# A nanobody against SecB, one substitution at a time

The starting design was a 125-residue nanobody directed at the preprotein translocase subunit SecB from Eubacteriales. Every structure and every effect on binding described here was computed, not measured.

Target sequence: MIDLEKTMVREIKYVNKLGDNATINLESSIKYDSNYNKKEQQSLGKVFLKVGDEDGKKDFYLSIEFHGVFHVDEDLEADVVSNETYKLLYPHLQAYVSSVTALSGIPPLRLPSFQ

Starting nanobody: QVQLQESGGGLVQAGGSLRLSCAASGGNFFLGAMGWFRQAPGKEREFVAASIRNGGKTYYADSVRGRFTISRDNAKNTVYLEMNSLKPEDTAVYYCAADRWVNSRGFGITEDTFWGQGTQVTVSS

This is the structural model for those sequences.
């Protein structure tokens, strides 16, 4: 059993300098690091997200370092823990991004779901 | 460190087929993009195909779309390129590439991109 105990936004950078009628092509990049301590039955998951057009203009971008702390109640292999913790953590990041963008006055940004 | 090992290159007649493989070993590679680039003599290295894990998408250069198929075996950390209807223009050294970042537009080369040593594909007339 793997339980998500807490989440943290460790860093966020958000710039929206778009005008009312601006159109941009957004691209996103994501990286996941998992540090599993089997002896302590803990895992730390780190999701790194970048959204926007970082080339030159930087009129819109969002960058987040998002953490989850997990309790791992089973004797699991590290790759299993990485996969399962990412699945548990990613929906929380999706919700955070949707909320931050909506509260900033634009339609909520919806990240693609994990498959 | 991540190491990429290509195999499956060779000489084939036009209209023929080849299957390239690339196995990744070393390092944590849970999320990532894997793909293929190629370089013909006297030309710049160009994108061929990519498979990204997040969303399960595949991407192809226009010059190979419909003829080449990329697939991925996540359990083996291996990517395959099935090349059909080969043309002399496909002659090149094919490089496997991998990156821990997943990009929504396909394979984005970064400073962290890992490269294989390359495998020669030669398509004769």
């Amino acid at each position: 059993m793997i339980d998500l105990e807490k989440t943290m936004v460790r860093e966020i950078k958000y710039v929206n300098k778009l005008g009312d009628n601006a159109t941009i092509n957004l691209e996103s990049s994501i990286k996941y690091d998992s540090n599993y301590n089997k002896k302590e039955q803990q895992s730390l998951g780190k999701v790194f997200l970048k959204v926007g057009d970082e080339d030159g203009k930087k009129d819109f971008y969002l960058s987040i370092e998002f953490h989850g702390v997990f309790h791992v109640d089973e004797d699991l292999e590290a790759d299993v823990v990485s996969n399962e913790t990412y699945k548990l953590l990613y929906p929380h990041l999706q919700a955070y991004v949707s909320s931050v963008t909506a509260l900033s006055g634009i339609p909520p940004l919806r990240l693609p779901s994990f498959q | 460190q991540v190491q990429l090992q290509e195999s499956g290159g060779g000489l084939v007649q036009a209209g023929g087929s080849l299957r390239l493989s690339c196995a990744a070993s070393g390092g944590n590679f849970f999320l990532g993009a894997m793909g293929w680039f190629r370089q013909a003599p006297g030309k710049e290295r160009e994108f061929v195909a990519a498979s990204i894990r997040n969303g399960g998408k595949t991407y192809y250069a226009d010059s190979v779309r419909g003829r080449f198929t990329i697939s991925r075996d996540n359990a083996k950390n291996t990517v395959y390129l099935e090349m059909n209807s080969l043309k002399p223009e496909d002659t090149a050294v094919y490089y496997c590439a991998a990156d821990r970042w997943v990009n929504s537009r396909g394979f984005g080369i970064t400073e962290d991109t890992f490269w294989g040593q390359g495998t020669q594909v030669t398509v004769s007339s």

Residues are numbered sequentially along each chain, not by an antibody scheme.

The nanobody sat with CDR3 along a target strand, its V102 and S104 making main-chain hydrogen bonds with target I30 and S28. Binder W101 lay across target S29, I30, K31, F48 and K50, while binder R100 formed a salt bridge with target D33. Further along the loop, N103 hydrogen-bonded to target E27 and S29, and R105 rested against that same glutamate. From CDR1, F30 leaned on target Y32 and Y86.

## 1. R53Y

Given R53Y, the model expected diminished binding. In the starting design this CDR2 arginine only grazed target Q115, and the tyrosine variant could not be placed reliably, so the contacts offered no explanation. The start remained the parent sequence.

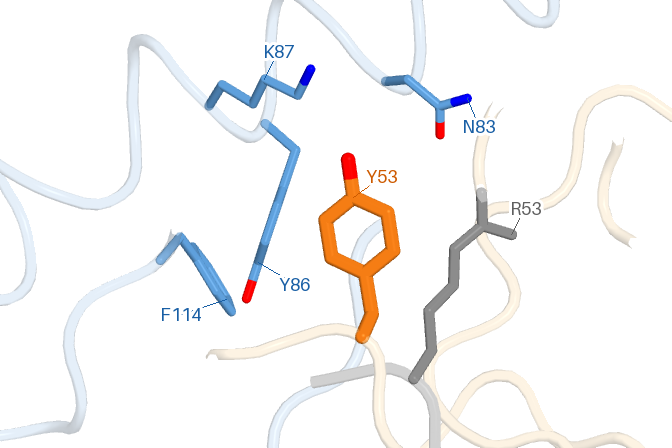
R53Y near target N83, Y86, K87 and F114, with the old side chain in gray, the new one in orange and target residues in blue. These views use one predicted model apiece and draw its polar contacts as dashes; some don't hold up in repeat predictions, and the text doesn't count them.

## 2. S104Y

S104Y was predicted to make the nanobody a far looser binder than the parent sequence, and was dropped. The CDR3 serine had nestled against target S28, adding a side-chain hydrogen bond to its backbone alongside the main-chain pairing. No trustworthy pose emerged with tyrosine, whose hydroxyl may lie too far out to serve the same purpose.

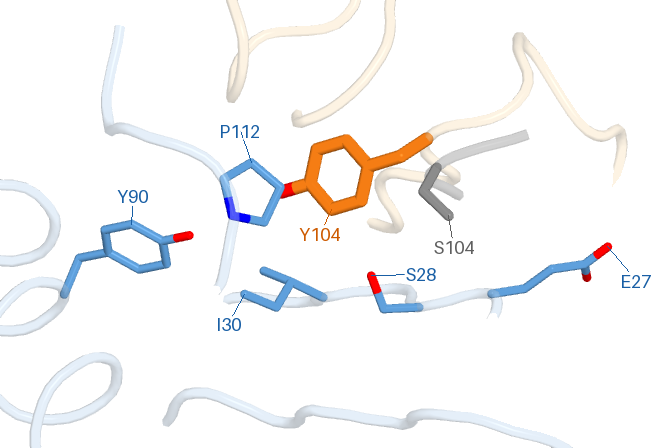
S104Y with target E27, S28, I30, Y90 and P112.

## 3. V102M

Carrying V102M, the nanobody formed a stronger modelled interaction than the parent sequence did. Methionine preserved this CDR3 position's main-chain bond and packing with target I30, and also reached target Y86. The longer nonpolar side chain probably helped by spanning strand and helix. Elsewhere, binder N54 gained contacts with target Y86 and Y90, while binder N103 lost its bond to target E27. V102M was carried forward.

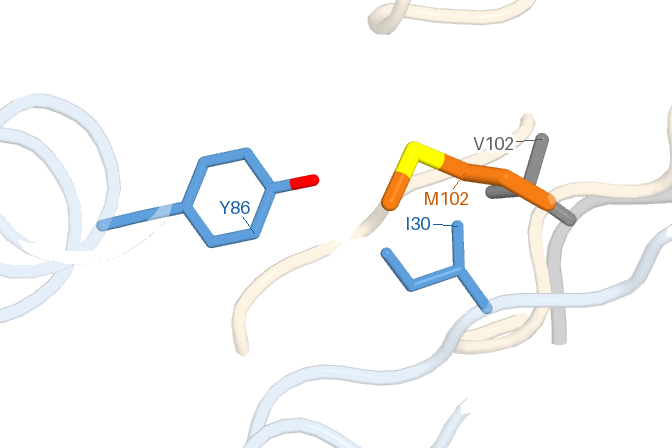
V102M with target I30 and Y86.

## 4. W101R

The W101R variant, built from the new parent sequence, was the weaker binder in prediction. Arginine still lay against target S29 and K31 and hydrogen-bonded to the serine, but gave up the tryptophan's contacts with target I30, F48 and K50. A broad ring presumably covers this patch better than a thin cationic chain, especially near two lysines. Tryptophan stayed.

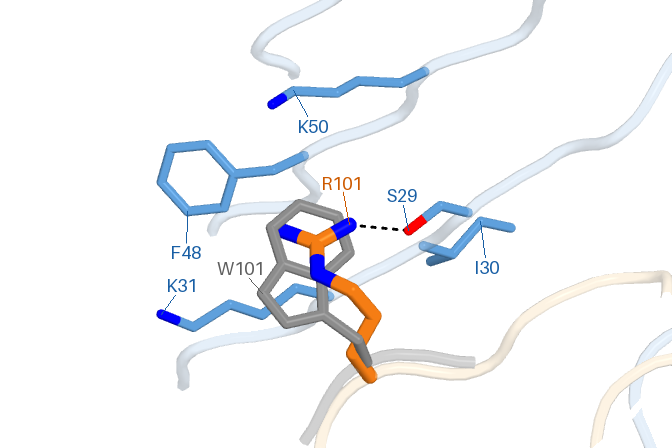
W101R with target S29, I30, K31, F48 and K50.

## 5. N28L

For N28L, the model returned severely impaired binding, and the substitution was discarded. At this CDR1 position both asparagine and leucine touched target A78, and the only contact lost was between binder W101 and target K50. That hardly accounts for so large an effect, although the asparagine may have supported the shape of its loop.

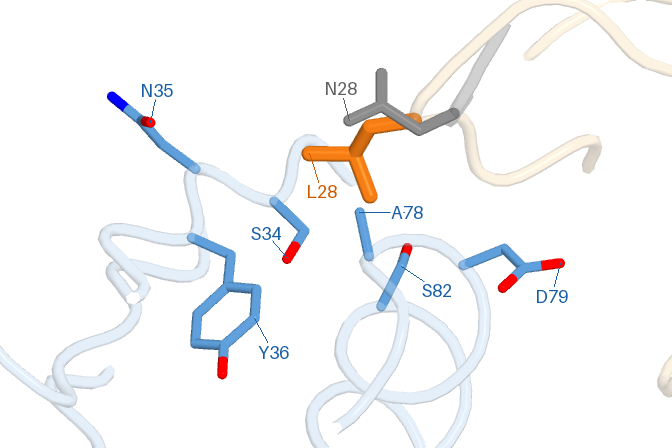
N28L with target S34, N35, Y36, A78, D79 and S82.

## 6. N54F

Given N54F, binding was expected to improve. The CDR2 asparagine had touched and hydrogen-bonded to target Y86 and Y90, whereas phenylalanine settled against target S28, I30, Y90 and P112. Burying a ring on this largely nonpolar surface apparently outweighed the lost hydrogen bonds. Binder N103 also switched its bond from target S29 to E27. N54F joined V102M in the parent sequence.

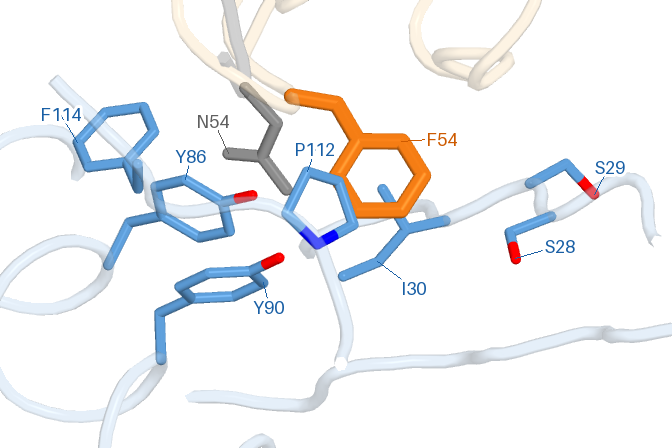
N54F with target S28, I30, Y86, Y90 and P112 among the surrounding residues.

## 7. S104A

S104A likely made the nanobody a much looser binder than the parent sequence, by the model's estimate, and was not kept. The variant had no dependable pose. Alanine lacks the hydroxyl that bonded to the backbone of target S28, which suggests that a small side chain alone was not enough here.

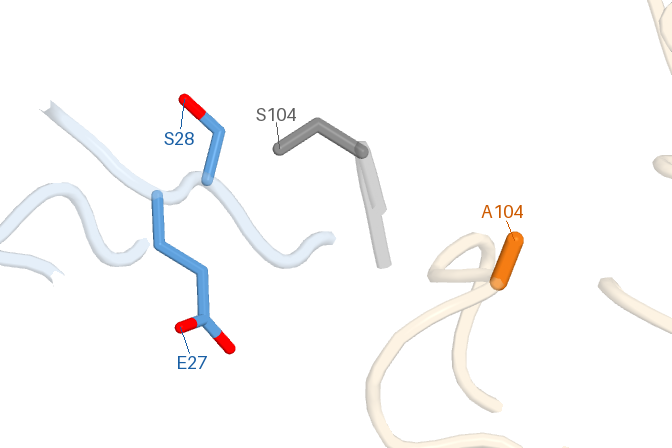
S104A, laid onto the earlier design's pose, with target E27 and S28.

## 8. R53V

Built from the same parent sequence, the R53V variant was computed to be by far the weaker binder. By this step binder R53 was well engaged, hydrogen-bonding to target N83, making a backbone hydrogen bond with Y86 and lying against F114, despite the like charge of target K87 nearby. Valine held no lasting contact, probably because it is short and nonpolar. Among other shifts, binder N77 lost its bond to target D79. Arginine was retained.

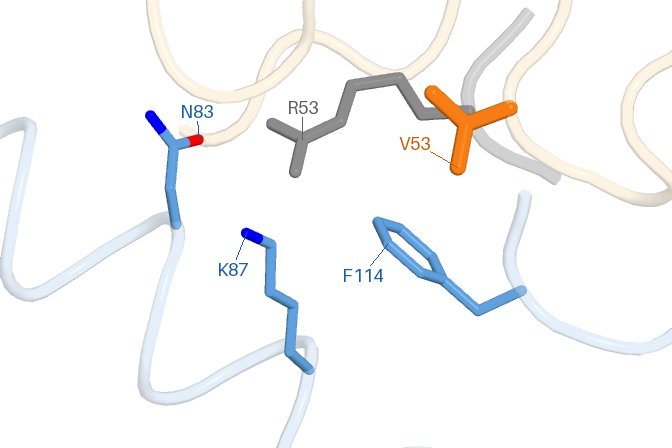
R53V with target N83, K87 and F114.

## 9. R53W

With R53W, the predicted interaction was much weaker than that of the parent sequence, which stood unchanged. Tryptophan rested on target N83 but reproduced neither of the arginine's hydrogen bonds. In CDR3, N103 let go of target E27, and R105 lost a salt bridge with target E54. Bulk, it seems, could not replace a flexible chain with a polar tip.

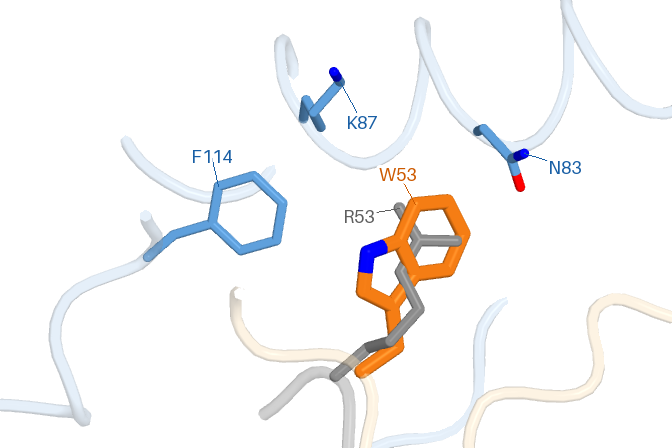
R53W with target N83, K87 and F114.

## 10. G108R

The model's output for G108R was improved binding. The CDR3 glycine had made no persistent target contact, whereas arginine formed a salt bridge with target E27. Binder R105 also gained a hydrogen bond to the backbone of target L26. The benefit plausibly came from placing a complementary charge by an acidic patch without sacrificing an existing contact. G108R entered the parent sequence.

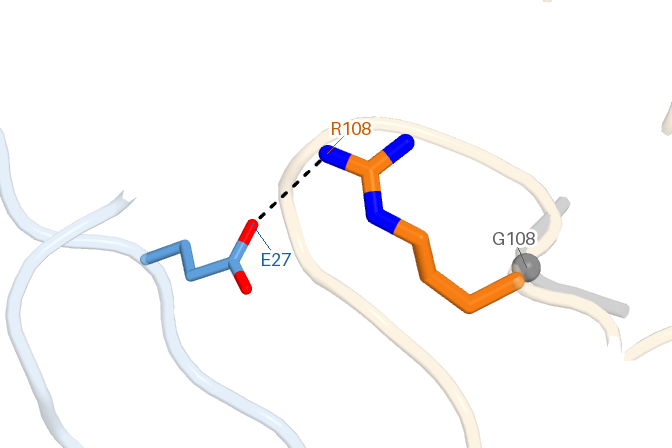
G108R with target E27.

## 11. T110S

Given T110S, the model expected essentially unaltered binding. Neither threonine nor serine at this CDR3 position engaged the target steadily, so removing a methyl group had little to act on. The parent sequence kept threonine.

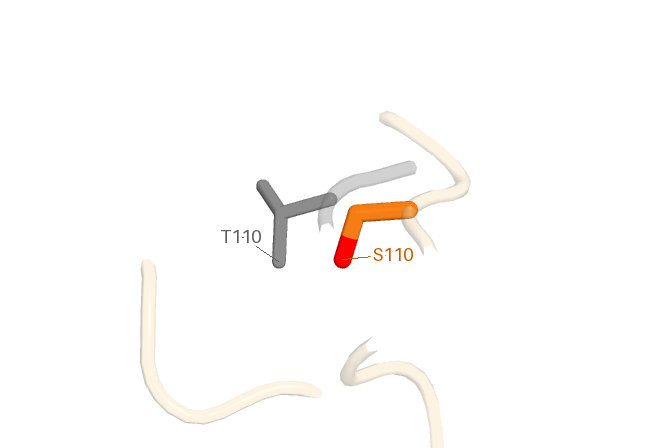
T110S, with no target residue close enough to be drawn.

## 12. R53P

R53P was predicted to loosen binding relative to the parent sequence, and was set aside. Proline only brushed target Y86 and F114, and the arginine's hydrogen bonds with target N83 and Y86 disappeared. This fits a residue with no donor in either side chain or backbone. A new contact between binder F30 and target N83 evidently did not compensate.

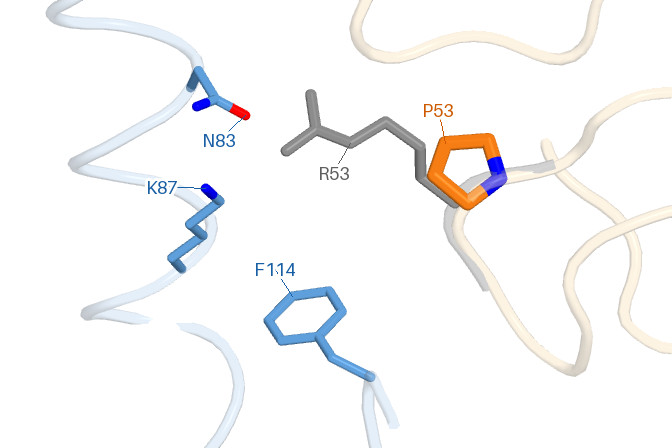
R53P with target N83, K87 and F114.

## 13. G56T

Carrying G56T, the nanobody bound more weakly in the model than the parent sequence. The CDR2 glycine had skimmed target Q115, and threonine did little more against F114 and Q115. Its neighbours shifted, however: binder F30 and R53 lost contacts with target Y86, and binder F54 exchanged target S28 for N83. Although binder M102 and S104 picked up target F114, the added side chain may have disturbed how the loops were seated. Glycine stayed.

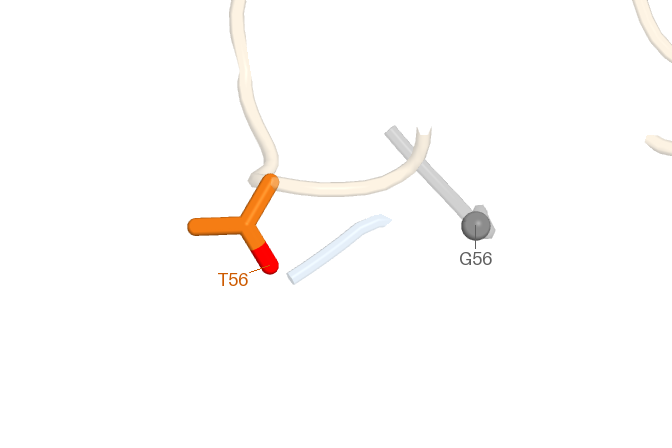
G56T, with the old binder laid onto the new pose and no target residue close enough to be drawn.

## 14. S104H

The S104H variant came out neither clearly stronger nor weaker in predicted binding, and was not adopted. Histidine kept both hydrogen bonds with the backbone of target S28, while its packing moved from S28 to E27. Taken with alanine and tyrosine, this suggests that the position needed a polar group within suitable reach of that backbone, which either serine or histidine could supply.

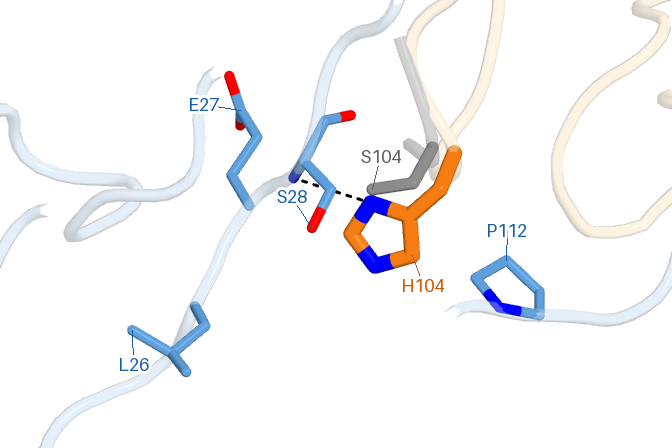
S104H with target L26, E27, S28 and P112.

## 15. R105N

For R105N, the model reported roughly unaltered binding. The CDR3 arginine had bonded to the backbone of target L26, lain against E27 and paired with target E54, whereas asparagine scarcely reached E27. The contacts do not explain why losing so much cost so little, though exposed polar interactions often gain little over those with water. Arginine remained.

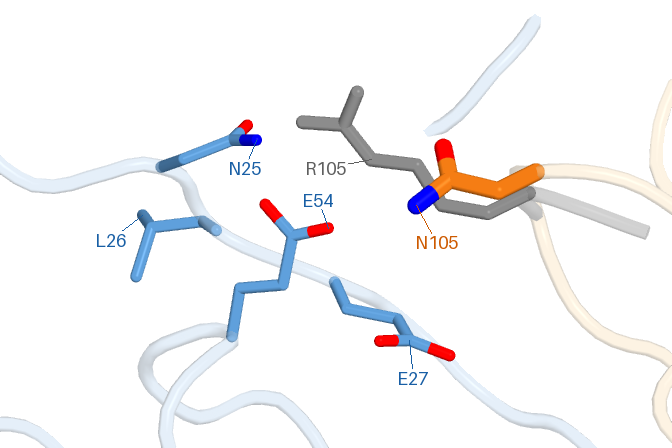
R105N with target N25, L26, E27 and E54.

## 16. F54I

Given F54I, the expected binding was diminished. Isoleucine held on to target I30 and P112 but no longer met S28 or Y90, and binder R53 lost its backbone bond with target Y86. Hydrophobicity alone therefore seemed insufficient, with the ring's extent probably needed to fill the site. Phenylalanine was kept.

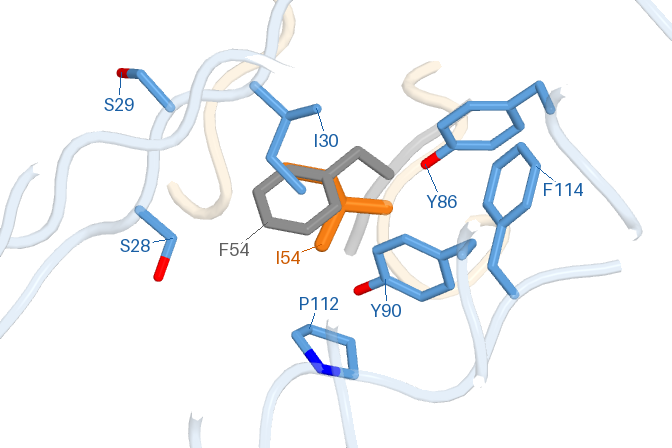
F54I with target S28, I30, Y86, Y90 and P112 among the surrounding residues.

## The final design

The best design carried N54F/V102M/G108R. It was predicted to bind far better than the start, and its interface was modelled with confidence.

Final sequence: QVQLQESGGGLVQAGGSLRLSCAASGGNFFLGAMGWFRQAPGKEREFVAASIRFGGKTYYADSVRGRFTISRDNAKNTVYLEMNSLKPEDTAVYYCAADRWMNSRGFRITEDTFWGQGTQVTVSS

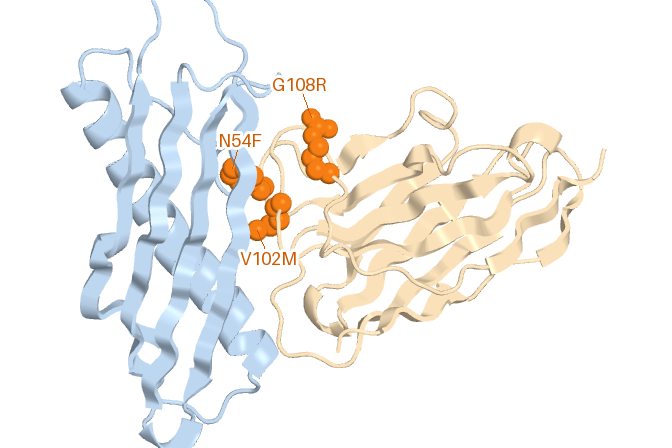
The final complex, with the target in pale blue, the binder in pale orange and the side chains that differ from the start as orange spheres.

## What this target wants from a binder

The predictions favored a CDR3 paired through its backbone with target S28 and I30. On that loop they preferred a broad aromatic at binder 101, a long nonpolar side chain at 102 reaching target Y86, and serine or histidine at 104 to bond with the target backbone. Arginine at binder 108 helped, apparently by pairing with target E27, whereas 105 tolerated asparagine and 110 tolerated serine.

In CDR2, they favored phenylalanine at 54 against target I30, Y90 and P112, arginine at 53 within hydrogen-bonding reach of target N83, and glycine at 56. On the binder, they argued against aromatics, valine or proline at 53, isoleucine at 54, threonine at 56, arginine at 101, alanine or tyrosine at 104 and, for reasons the contacts left unclear, leucine in place of N28.